User: The target is an L,D-transpeptidase from an unclassified Okeania.

Target sequence: MKHNIWTIGFLTGLILSLSNIDKAVTVRSESVDNLAQSQDIARSAKLTASQLKWLVSIDKKKIELGEKSKKSIDEFKVIVPTFIPPGFNVDDLEIIDNNSELSYRIVYRNSNNSCFYLIKTTNLKPRQPPDYGVKVWEVVEVDSPILGKVYLDYYQSGVISSQSCIRLRTSENIEFESPVWAQKCKVISMQEAVKIIESLQYLNP

Starting antibody Fv, numbered sequentially along each chain (H: heavy, L: light, target residues unprefixed): VH: EVQLVESGGGLVQPGGSLRLSCAASGFKVNSTESHWVRQAPGKGLEWVASIRLNRGKTYYADSVKGRFTISADTSKNTAYLQMNSLRAEDTAVYYCAREHFRYGNGLGYWGQGTLVTVSS VL: DIQMTQSPSSLSASVGDRVTITCRASQSIDFFLAWYQQKPGKAPKLLIYSAISLASGVPSRFSGSRSGTDFTLTISSLQPEDFATYYCQQFYSDPETFGQGTKVEIK

Predicted starting complex, target first:
């Protein structure tokens, strides 16, 4: 599906929603600051204008968040990395947006065929890779401004059996891995992975 | 929900041509891996063709290479299979299928199929 | 080309039985294998992806395993709705070939 629509349009939607000049000026000022910050974040994440527009279309949607013990209504907040290792670009962006699931995957790849992905999803069912045959060689603690204290595993996958991998050890609604599971690409370094996780930001703070 | 709907099947003479379509709804993608899988009457599944639009790569089974062309129009969320120089052994139900990006080694979405009959 | 040899081609079983279906790859394919269920007149349905992982909505009585180039689909306690034909498919390389199928019938 081609996506040709410019992102500037959403800025103008906030200008006239207020009933007085002081409120309109305040909303306009916050709206302009948020747009500039979001465009800076998108540029750092190496998103094209069309990729940004697709992600914005799902940002802040109201969702029923189903945790194991309870369900709540929340906003779906898009996150992206703002550190992209030199030579990497967005290789693929996929979005699922329907009545049963809201999800996206951003895949990054360089010319040496190293790759990694970030997924956020409302689908809370168990995900890959399973712990079948996994040998964890290293665990690194990382502070994420979005996720707090999290852990990266450097491991040998029982699923991609001859491949060293890095995974984010976190909840099932956010996934980060290298290499991209089911693609024949190479793992990034742990140092790169740490910087990527430390750089996670909301697309639209 | 996600739906894949095939169309364009029918009866055709040997040597003829048909164009199958697979229209998808219920998700938004700007890249796609689309697959065609066929099943002759009373037989098993046979992979026919795949496309990765982002990478511009197409793949074909030896039995159809040079005769079939897979393509996609992302603006219409539709994949196509152009079938030329049809033979009796091409008679089958043709399914379109797609991966879910969380089920990386598997076709999670399937259409209900469209019948192609090649007969004099 | 990678050949996927599926066995048995058919089997008869009773409700409650443990059923095992095997696919053998002609070369290493790591975990790049899926299992499908197909009922007459219907499209295939994904059961297992990445050789061992259960697809969404599939009952836990289904499981997949790998030993080298041998892959196994197991149904721990066969139910009436499990009488169908089962296929494996490899995703390691082009062409992404299917096994020839295993029909599970009522004994």
């Amino acid at each position: 599906m081609k996506h040709n629509i410019w992102t500037i349009g959403f800025l103008t939607g906030l200008i006239l929603s207020l009933s007085n000049i002081d409120k309109a000026v305040t909303v306009r000022s916050e709206s302009v600051d948020n747009l500039a910050q979001s465009q800076d974040i998108a540029r750092s994440a190496k998103l094209t204008a069309s990729q940004l527009k697709w992600l914005v279309s799902i940002d802040k949607k109201k969702i029923e968040l189903g945790e194991k013990s309870k369900k709540s209504i929340d906003e779906f907040k898009v996150i992206v990395p703002t550190f992209i290792p030199p030579g990497f670009n967005v290789d693929d962006l996929e979005i699922i947006d329907n009545n049963s699931e809201l999800s996206y995957r951003i895949v990054y790849r360089n010319s040496n065929n190293s790759c990694f992905y970030l997924i956020k999803t409302t689908n809370l069912k168990p995900r890959q890779p399973p712990d079948y045959g996994v040998k964890v060689w290293e665990v690194v603690e990382v502070d994420s401004p979005i996720l707090g204290k999290v852990y990266l595993d450097y491991y040998q996958s029982g699923v991609i059996s001859s491949q060293s991998c890095i995974r984010l050890r976190t909840s099932e609604n956010i996934e980060f891995e290298s290499p991209v599971w089911a693609q024949k690409c190479k793992v990034i370094s742990m140092q790169e992975a740490v910087k990527i996780i430390e750089s996670l930001q909301y697309l639209n703070p | 929900e996600v739906q894949l709907v095939e169309s364009g099947g029918g009866l055709v003479q040997p040597g003829g041509s048909l164009r199958l379509s697979c229209a998808a709804s219920g998700f938004k993608v700007n890249s796609t891996e689309s697959h065609w899988v066929r099943q002759a009457p009373g037989k098993g599944l046979e992979w026919v063709a795949s496309i990765r639009l982002n990478r511009g790569k197409t793949y074909y089974a030896d039995s159809v290479k040079g005769r079939f062309t897979i393509s996609a129009d992302t603006s219409k969320n539709t994949a196509y299979l152009q079938m030329n120089s049809l033979r009796a052994e091409d008679t089958a139900v043709y399914y379109c299928a797609r991966e879910h990006f969380r089920y990386g080694n598997g076709l999670g979405y399937w259409g209900q199929g469209t019948l192609v009959t090649v007969s004099s | 080309d990678i050949q996927m040899t599926q066995s048995p081609s058919s089997l008869s079983a009773s409700v409650g039985d443990r059923v095992t279906i095997t696919c053998r790859a002609s070369q290493s394919i790591d975990f790049f294998l899926a299992w499908y269920q197909q009922k007459p007149g219907k499209a295939p349905k994904l059961l297992i992806y990445s050789a061992i992982s259960l697809a969404s909505g599939v009952p836990s009585r289904f499981s997949g395993s790998r030993s080298g180039t041998d892959f196994t689909l197991t149904i721990s306690s066969l139910q009436p709705e499990d009488f169908a034909t089962y296929y494996c498919q490899q995703f390691y390389s082009d062409p992404e070939t299917f096994g020839q199928g295993t029909k599970v019938e009522i004994k």

All structures and binding effects here are a model's predictions, plausible perhaps, but never measured.

The first trial puts aspartate in place of H:Phe101 and proline in place of L:Ser50. How does it bind compared with the starting design, our incumbent?

Advisor: Far more weakly, by prediction. H:Phe101, in CDR-H3, rests against the target's Glu94, Ile96, Ser103, Tyr104, Arg105 and Ile119, while L:Ser50 only grazes Val159. The variant cannot be placed reliably. Swapping a well-packed ring for a charge is the likelier cause, though the proline may contribute. Neither mutation is kept.

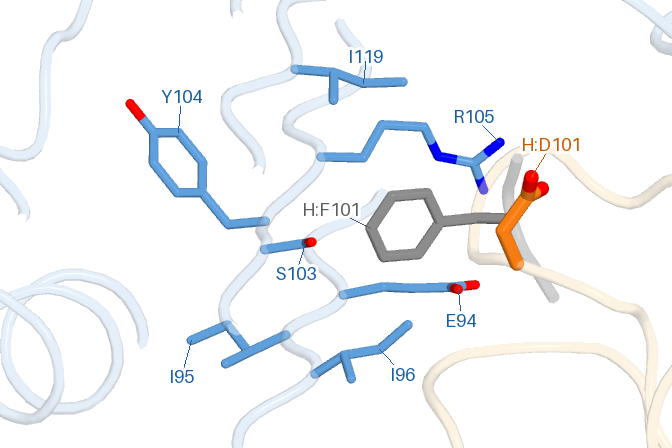
Aspartate in place of H:Phe101, overlaid on the incumbent's pose near Glu94, Ile96 and Arg105, with the old side chain gray, the new orange and target residues blue. Dashes in these pictures mark polar contacts in a single prediction; the text goes by what most predictions agree on, which may be fewer bonds.

User: Would arginine in place of H:Phe101, alone, help or hurt?

Advisor: It is predicted to hurt badly. Again no dependable pose emerges, and this time position 101 alone is responsible. The patch around Ile96 and Ile119 probably needs a hydrophobic partner, so phenylalanine stays.

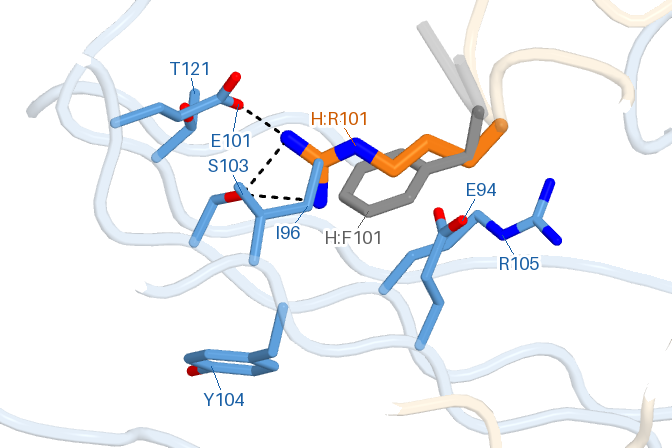
Arginine in place of H:Phe101, with Glu94, Ile96 and Arg105.

User: With serine in place of H:Val29 and leucine in place of H:Glu99, is affinity gained or lost?

Advisor: Predicted affinity rises. In CDR-H1, the valine only brushes Trp54, whereas serine settles against Glu94, and H:Ser31 now packs against Asp92. Position 99 has no lasting contact either way, though removing a negative charge may help opposite this acidic strand. The credit cannot be divided, and both mutations enter the incumbent.

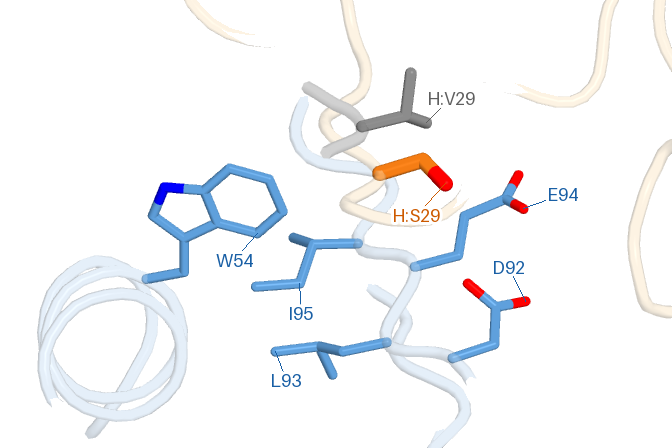
Serine in place of H:Val29, with Trp54, Asp92 and Glu94.

User: Does phenylalanine in place of L:Ser93 improve recognition?

Advisor: No, modelled recognition is essentially unaffected. Both residues merely skim Lys184 from CDR-L3, so the ring apparently finds little to cover. Elsewhere, H:Arg98 gains a salt bridge to Glu94 and L:Phe31 loses its packing on Val159. The serine stays.

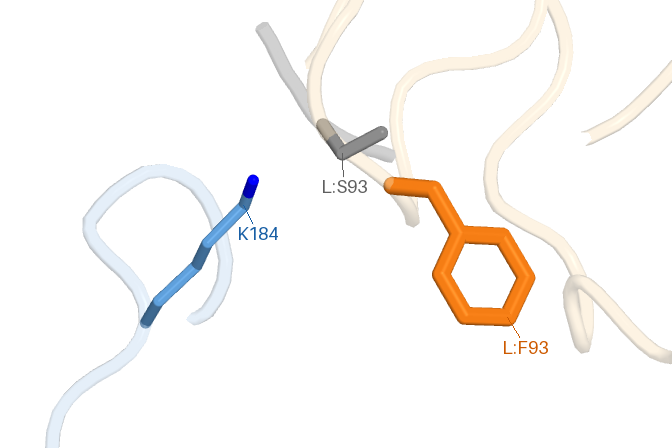
Phenylalanine in place of L:Ser93, with Lys184.

User: What follows from glycine in place of H:Ser29 and leucine in place of H:Arg102?

Advisor: Little, the model predicts. Glycine gives up the packing against Glu94. Leucine trades the arginine's salt bridge with Glu175 and hydrogen bond to the Asn123 backbone for packing on Thr121, Asn123 and Lys125, plus a backbone hydrogen bond to Lys125. H:Lys28 also pairs with Asp97. Gains and losses may cancel, and the incumbent stands.

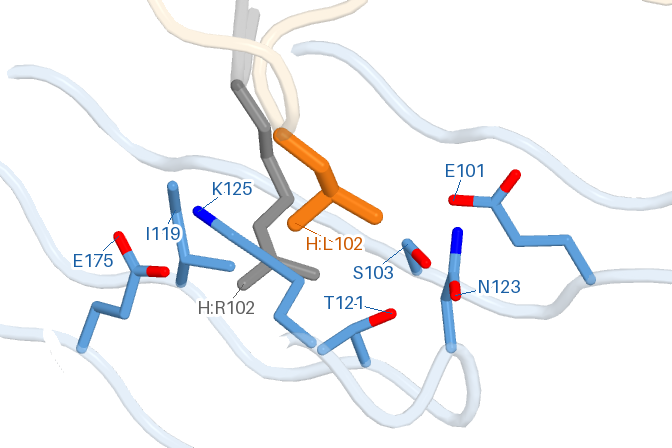
Leucine in place of H:Arg102, with Thr121, Asn123, Lys125 and Glu175.

User: How does a variant with glutamine in place of H:Ser29 and leucine in place of H:Phe101 bind?

Advisor: More weakly than the incumbent, according to the prediction. Glutamine still lies against Glu94 and adds a hydrogen bond to Asp92, though H:Ser31 loses its packing there. Leucine reaches the same residues as phenylalanine and adds a backbone hydrogen bond to Arg105. It may cover the patch less well than a flat ring, but glutamine could also be responsible. Both are dropped.

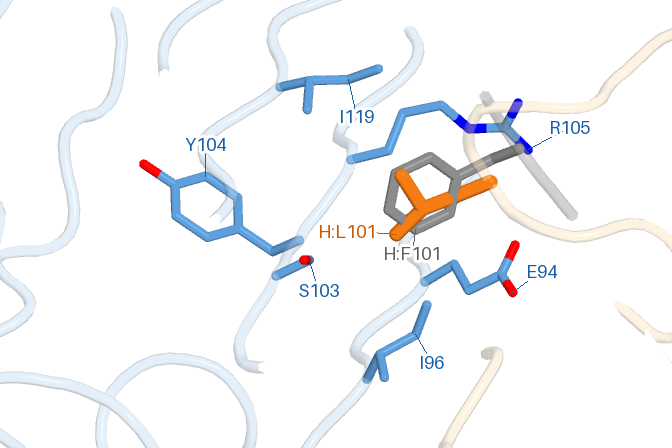
Leucine in place of H:Phe101, with Ile96, Arg105 and Ile119.

User: Would valine in place of H:Leu99 and tyrosine in place of L:Asp30 help or hurt?

Advisor: Neither, really, as modelled. Valine just reaches Glu94, where leucine has no persistent contact. Tyrosine packs on Ser161, which the aspartate only grazes, and H:His100 gains a hydrogen bond to Glu101. These additions seem too peripheral to matter, and neither mutation is kept.

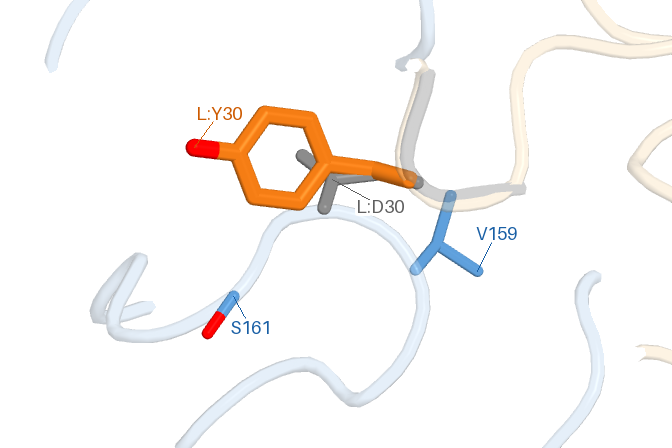
Tyrosine in place of L:Asp30, with Val159 and Ser161.

User: Is affinity gained or lost with isoleucine in place of H:Lys28 and serine in place of H:Asn30?

Advisor: Predicted affinity is conserved. Isoleucine retains the lysine's packing on Trp54 and backbone hydrogen bond with Ile95. Serine likewise keeps the asparagine's contact with Trp54 and hydrogen bonds to the Leu93 backbone, adding one to Asp92. Much of this grip runs from backbone to backbone, which probably explains the tolerance. The incumbent remains.

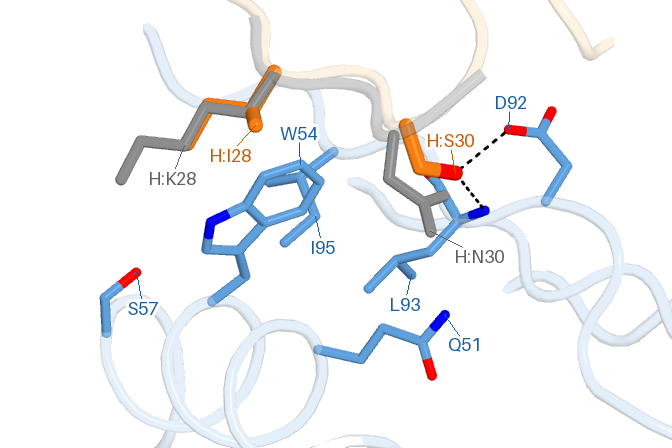
Isoleucine in place of H:Lys28 and serine in place of H:Asn30, with Trp54, Leu93 and Ile95.

User: Do glutamate in place of H:Gly104 and histidine in place of H:Tyr109 improve recognition?

Advisor: No, it is expected to stay about the same. Glutamate leans on the helical Ala182, which glycine scarcely reaches, but forms no salt bridge. Histidine loses the tyrosine's faint contact with Ile96, while H:Val2 now packs there. Neither CDR-H3 mutation is adopted.

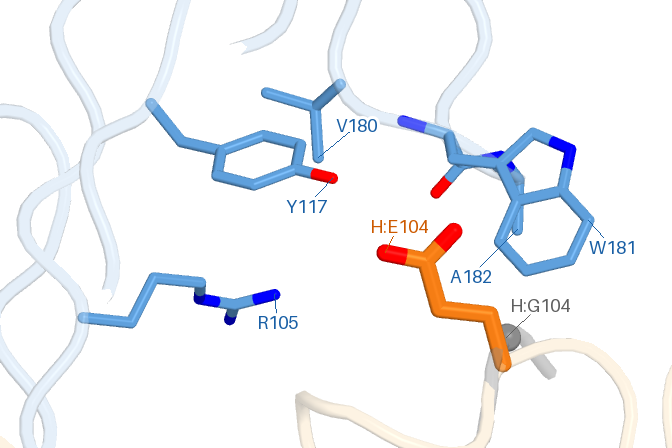
Glutamate in place of H:Gly104, with Arg105, Trp181 and Ala182.

User: Briefly, what is the consequence of valine in place of L:Ser50 and glutamate in place of L:Leu54?

Advisor: Practically none is predicted. In CDR-L2, valine finds hydrophobic partners in Val159 and Trp181, where serine has no stable contact. Glutamate loses the leucine's light touch on Arg127. The new packing looks chemically suitable, yet the pair brings no net benefit and is left behind.

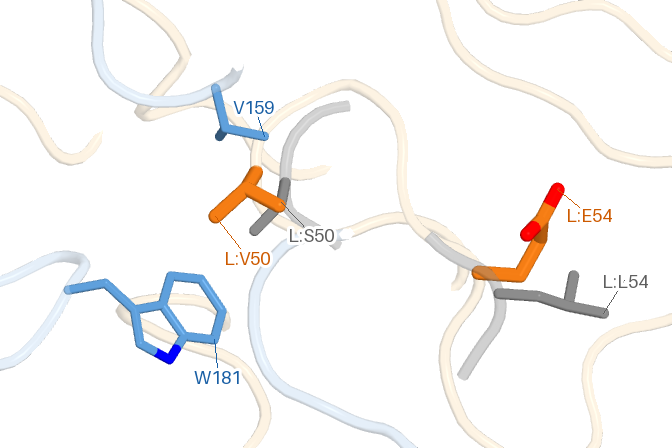
Valine in place of L:Ser50 and glutamate in place of L:Leu54, with Val159 and Trp181.

User: How does the variant with aspartate in place of H:Asn30 bind?

Advisor: It is predicted to bind more tightly than the incumbent. Aspartate preserves the contact with Trp54 and the hydrogen bonds to the Leu93 backbone, while adding a hydrogen bond to Gln51 and packing against Asp92 and Leu93. Salt bridges also appear from H:Arg55 to Asp91 and from H:Arg98 to Glu94. A carboxylate is a good hydrogen-bond acceptor, and reaching Gln51 may secure CDR-H1 between the target's helix and strand, despite the nearby acids. This becomes the incumbent.

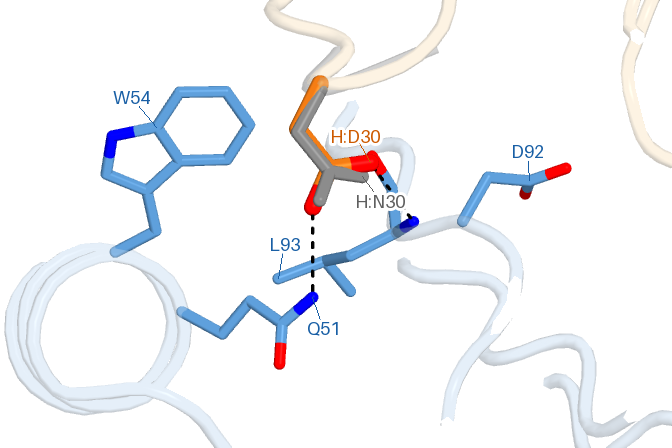
Aspartate in place of H:Asn30, with Gln51, Trp54, Asp92 and Leu93.

User: Would isoleucine in place of L:Phe31 help or hurt?

Advisor: Neither, in the prediction. Isoleucine rests on Ile160 and Trp181 just as phenylalanine does, suggesting that this CDR-L1 contact needs no ring. The salt bridge from H:Arg98 to Glu94 disappears without evident cost. Phenylalanine is retained.

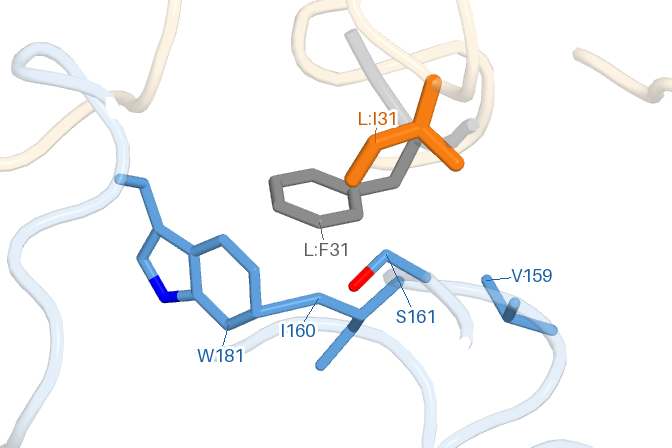
Isoleucine in place of L:Phe31, with Ile160 and Trp181.

User: Is affinity gained or lost with serine in place of L:Asp30 and glycine in place of L:Ser56?

Advisor: Computed affinity holds about level. Serine grazes Val159 and Ile160, much as aspartate grazes Ile160, and glycine makes a faint new contact with Lys125. H:Phe101 slips off Tyr104. Both mutated positions appear marginal to the interface, and the incumbent stays.

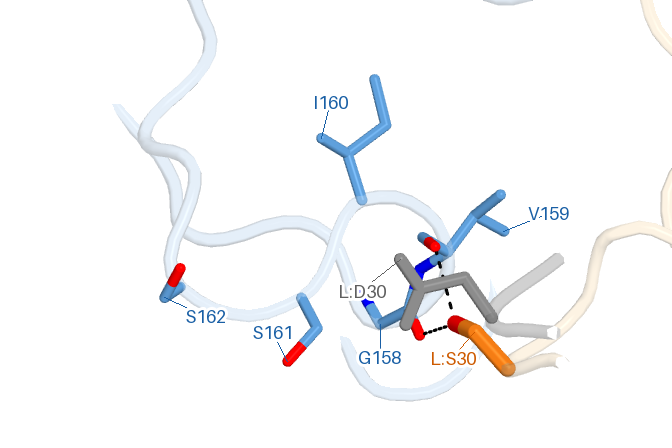
Serine in place of L:Asp30, with Val159, Ile160 and Ser161.

User: Do glycine in place of H:Thr32 and threonine in place of L:Ile52 improve recognition?

Advisor: Yes, predicted recognition improves, though the mutated residues' own contacts do not explain it. H:32 has no sustained contact before or after, and threonine gives up the isoleucine's packing on Asp131 and Tyr132. Elsewhere, H:Arg52 gains a salt bridge to Asp92 and L:Phe31 packs on Gly158, while H:Arg98 loses its bridge to Glu94 and H:Phe101 leaves Tyr104. The loops may be settling differently, but neither mutation can be singled out. Both are carried forward.

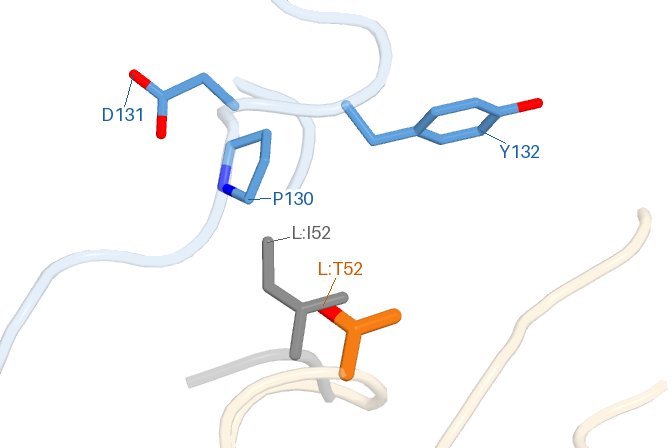
Threonine in place of L:Ile52, with Pro130, Asp131 and Tyr132.

User: What comes of alanine in place of H:Ser34 and isoleucine in place of L:Phe31?

Advisor: Little, by prediction. H:34 has no regular target contact with either residue. L:Phe31 now lies on Gly158 and Val159, with a backbone hydrogen bond to Val159, whereas isoleucine only brushes Ser157. L:Phe32 picks up packing on Trp181, perhaps compensating. The incumbent is unchanged.

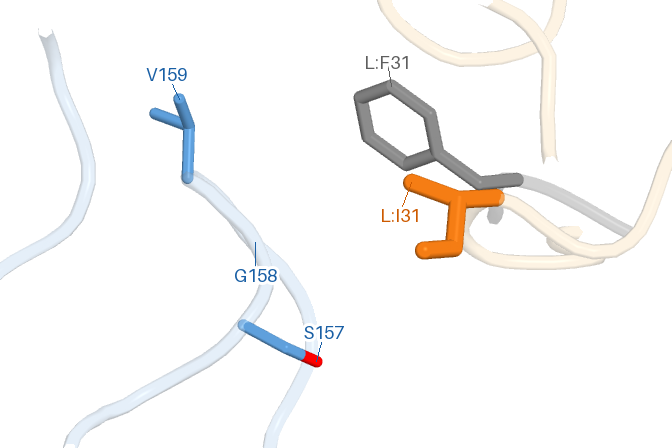
Isoleucine in place of L:Phe31, with Ser157, Gly158 and Val159.

User: How does the variant with tyrosine in place of L:Phe32 bind?

Advisor: Much as the incumbent does, the model suggests. The ring shifts from Ile160 to Lys184, L:Phe31 loses its packing on Gly158, and H:Phe101 regains Tyr104. This looks like an even exchange of contacts, and phenylalanine stays.

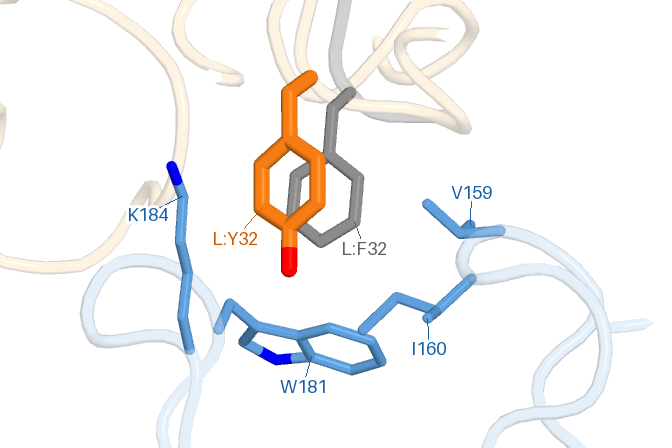
Tyrosine in place of L:Phe32, with Ile160, Trp181 and Lys184.

User: Which design is best overall, and what does this target want from a binder?

Advisor: The best combines serine in place of H:Val29, aspartate in place of H:Asn30, glycine in place of H:Thr32, leucine in place of H:Glu99 and threonine in place of L:Ile52. It is predicted to bind far better than the start, with a confidently modelled interface.

Final sequence: VH: EVQLVESGGGLVQPGGSLRLSCAASGFKSDSGESHWVRQAPGKGLEWVASIRLNRGKTYYADSVKGRFTISADTSKNTAYLQMNSLRAEDTAVYYCARLHFRYGNGLGYWGQGTLVTVSS VL: DIQMTQSPSSLSASVGDRVTITCRASQSIDFFLAWYQQKPGKAPKLLIYSATSLASGVPSRFSGSRSGTDFTLTISSLQPEDFATYYCQQFYSDPETFGQGTKVEIK

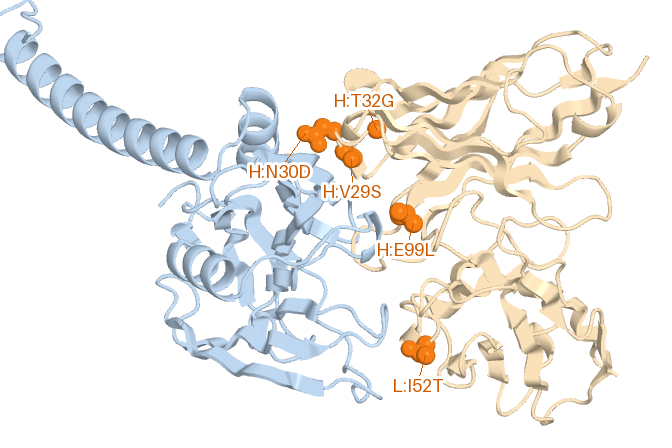
The whole final complex, with the target pale blue, the binder pale orange and side chains that differ from the start as orange spheres.

The predictions favor a heavy-chain grip on the target's strand from Asp91 to Asn98. H:101 is best left as phenylalanine, covering Glu94, Ile96, Ser103, Arg105 and Ile119. CDR-H1 should keep its backbone hydrogen bonds from H:28 to Ile95 and from H:30 to Leu93, with both positions against Trp54. Aspartate at H:30, reaching Gln51, is the only improvement traceable to a single mutation.

Serine at H:29 with an uncharged, aliphatic H:99 is favored as a pair, as is glycine at H:32 with threonine at L:52. H:Arg52 and H:Arg55 complement the acidic patch at Asp91 and Asp92, though neither is varied here. H:Arg102 pairs with Glu175 but seems replaceable.

The light chain rests L:Phe31 and L:Phe32 on the loop from Gly158 to Ile160 and holds Lys184 through the CDR-L3 backbone. It tolerates several substitutions, but extra packing there brings no predicted gain. Above all, the predictions argue against a charge at H:101 and, less conclusively, against trading its ring for leucine.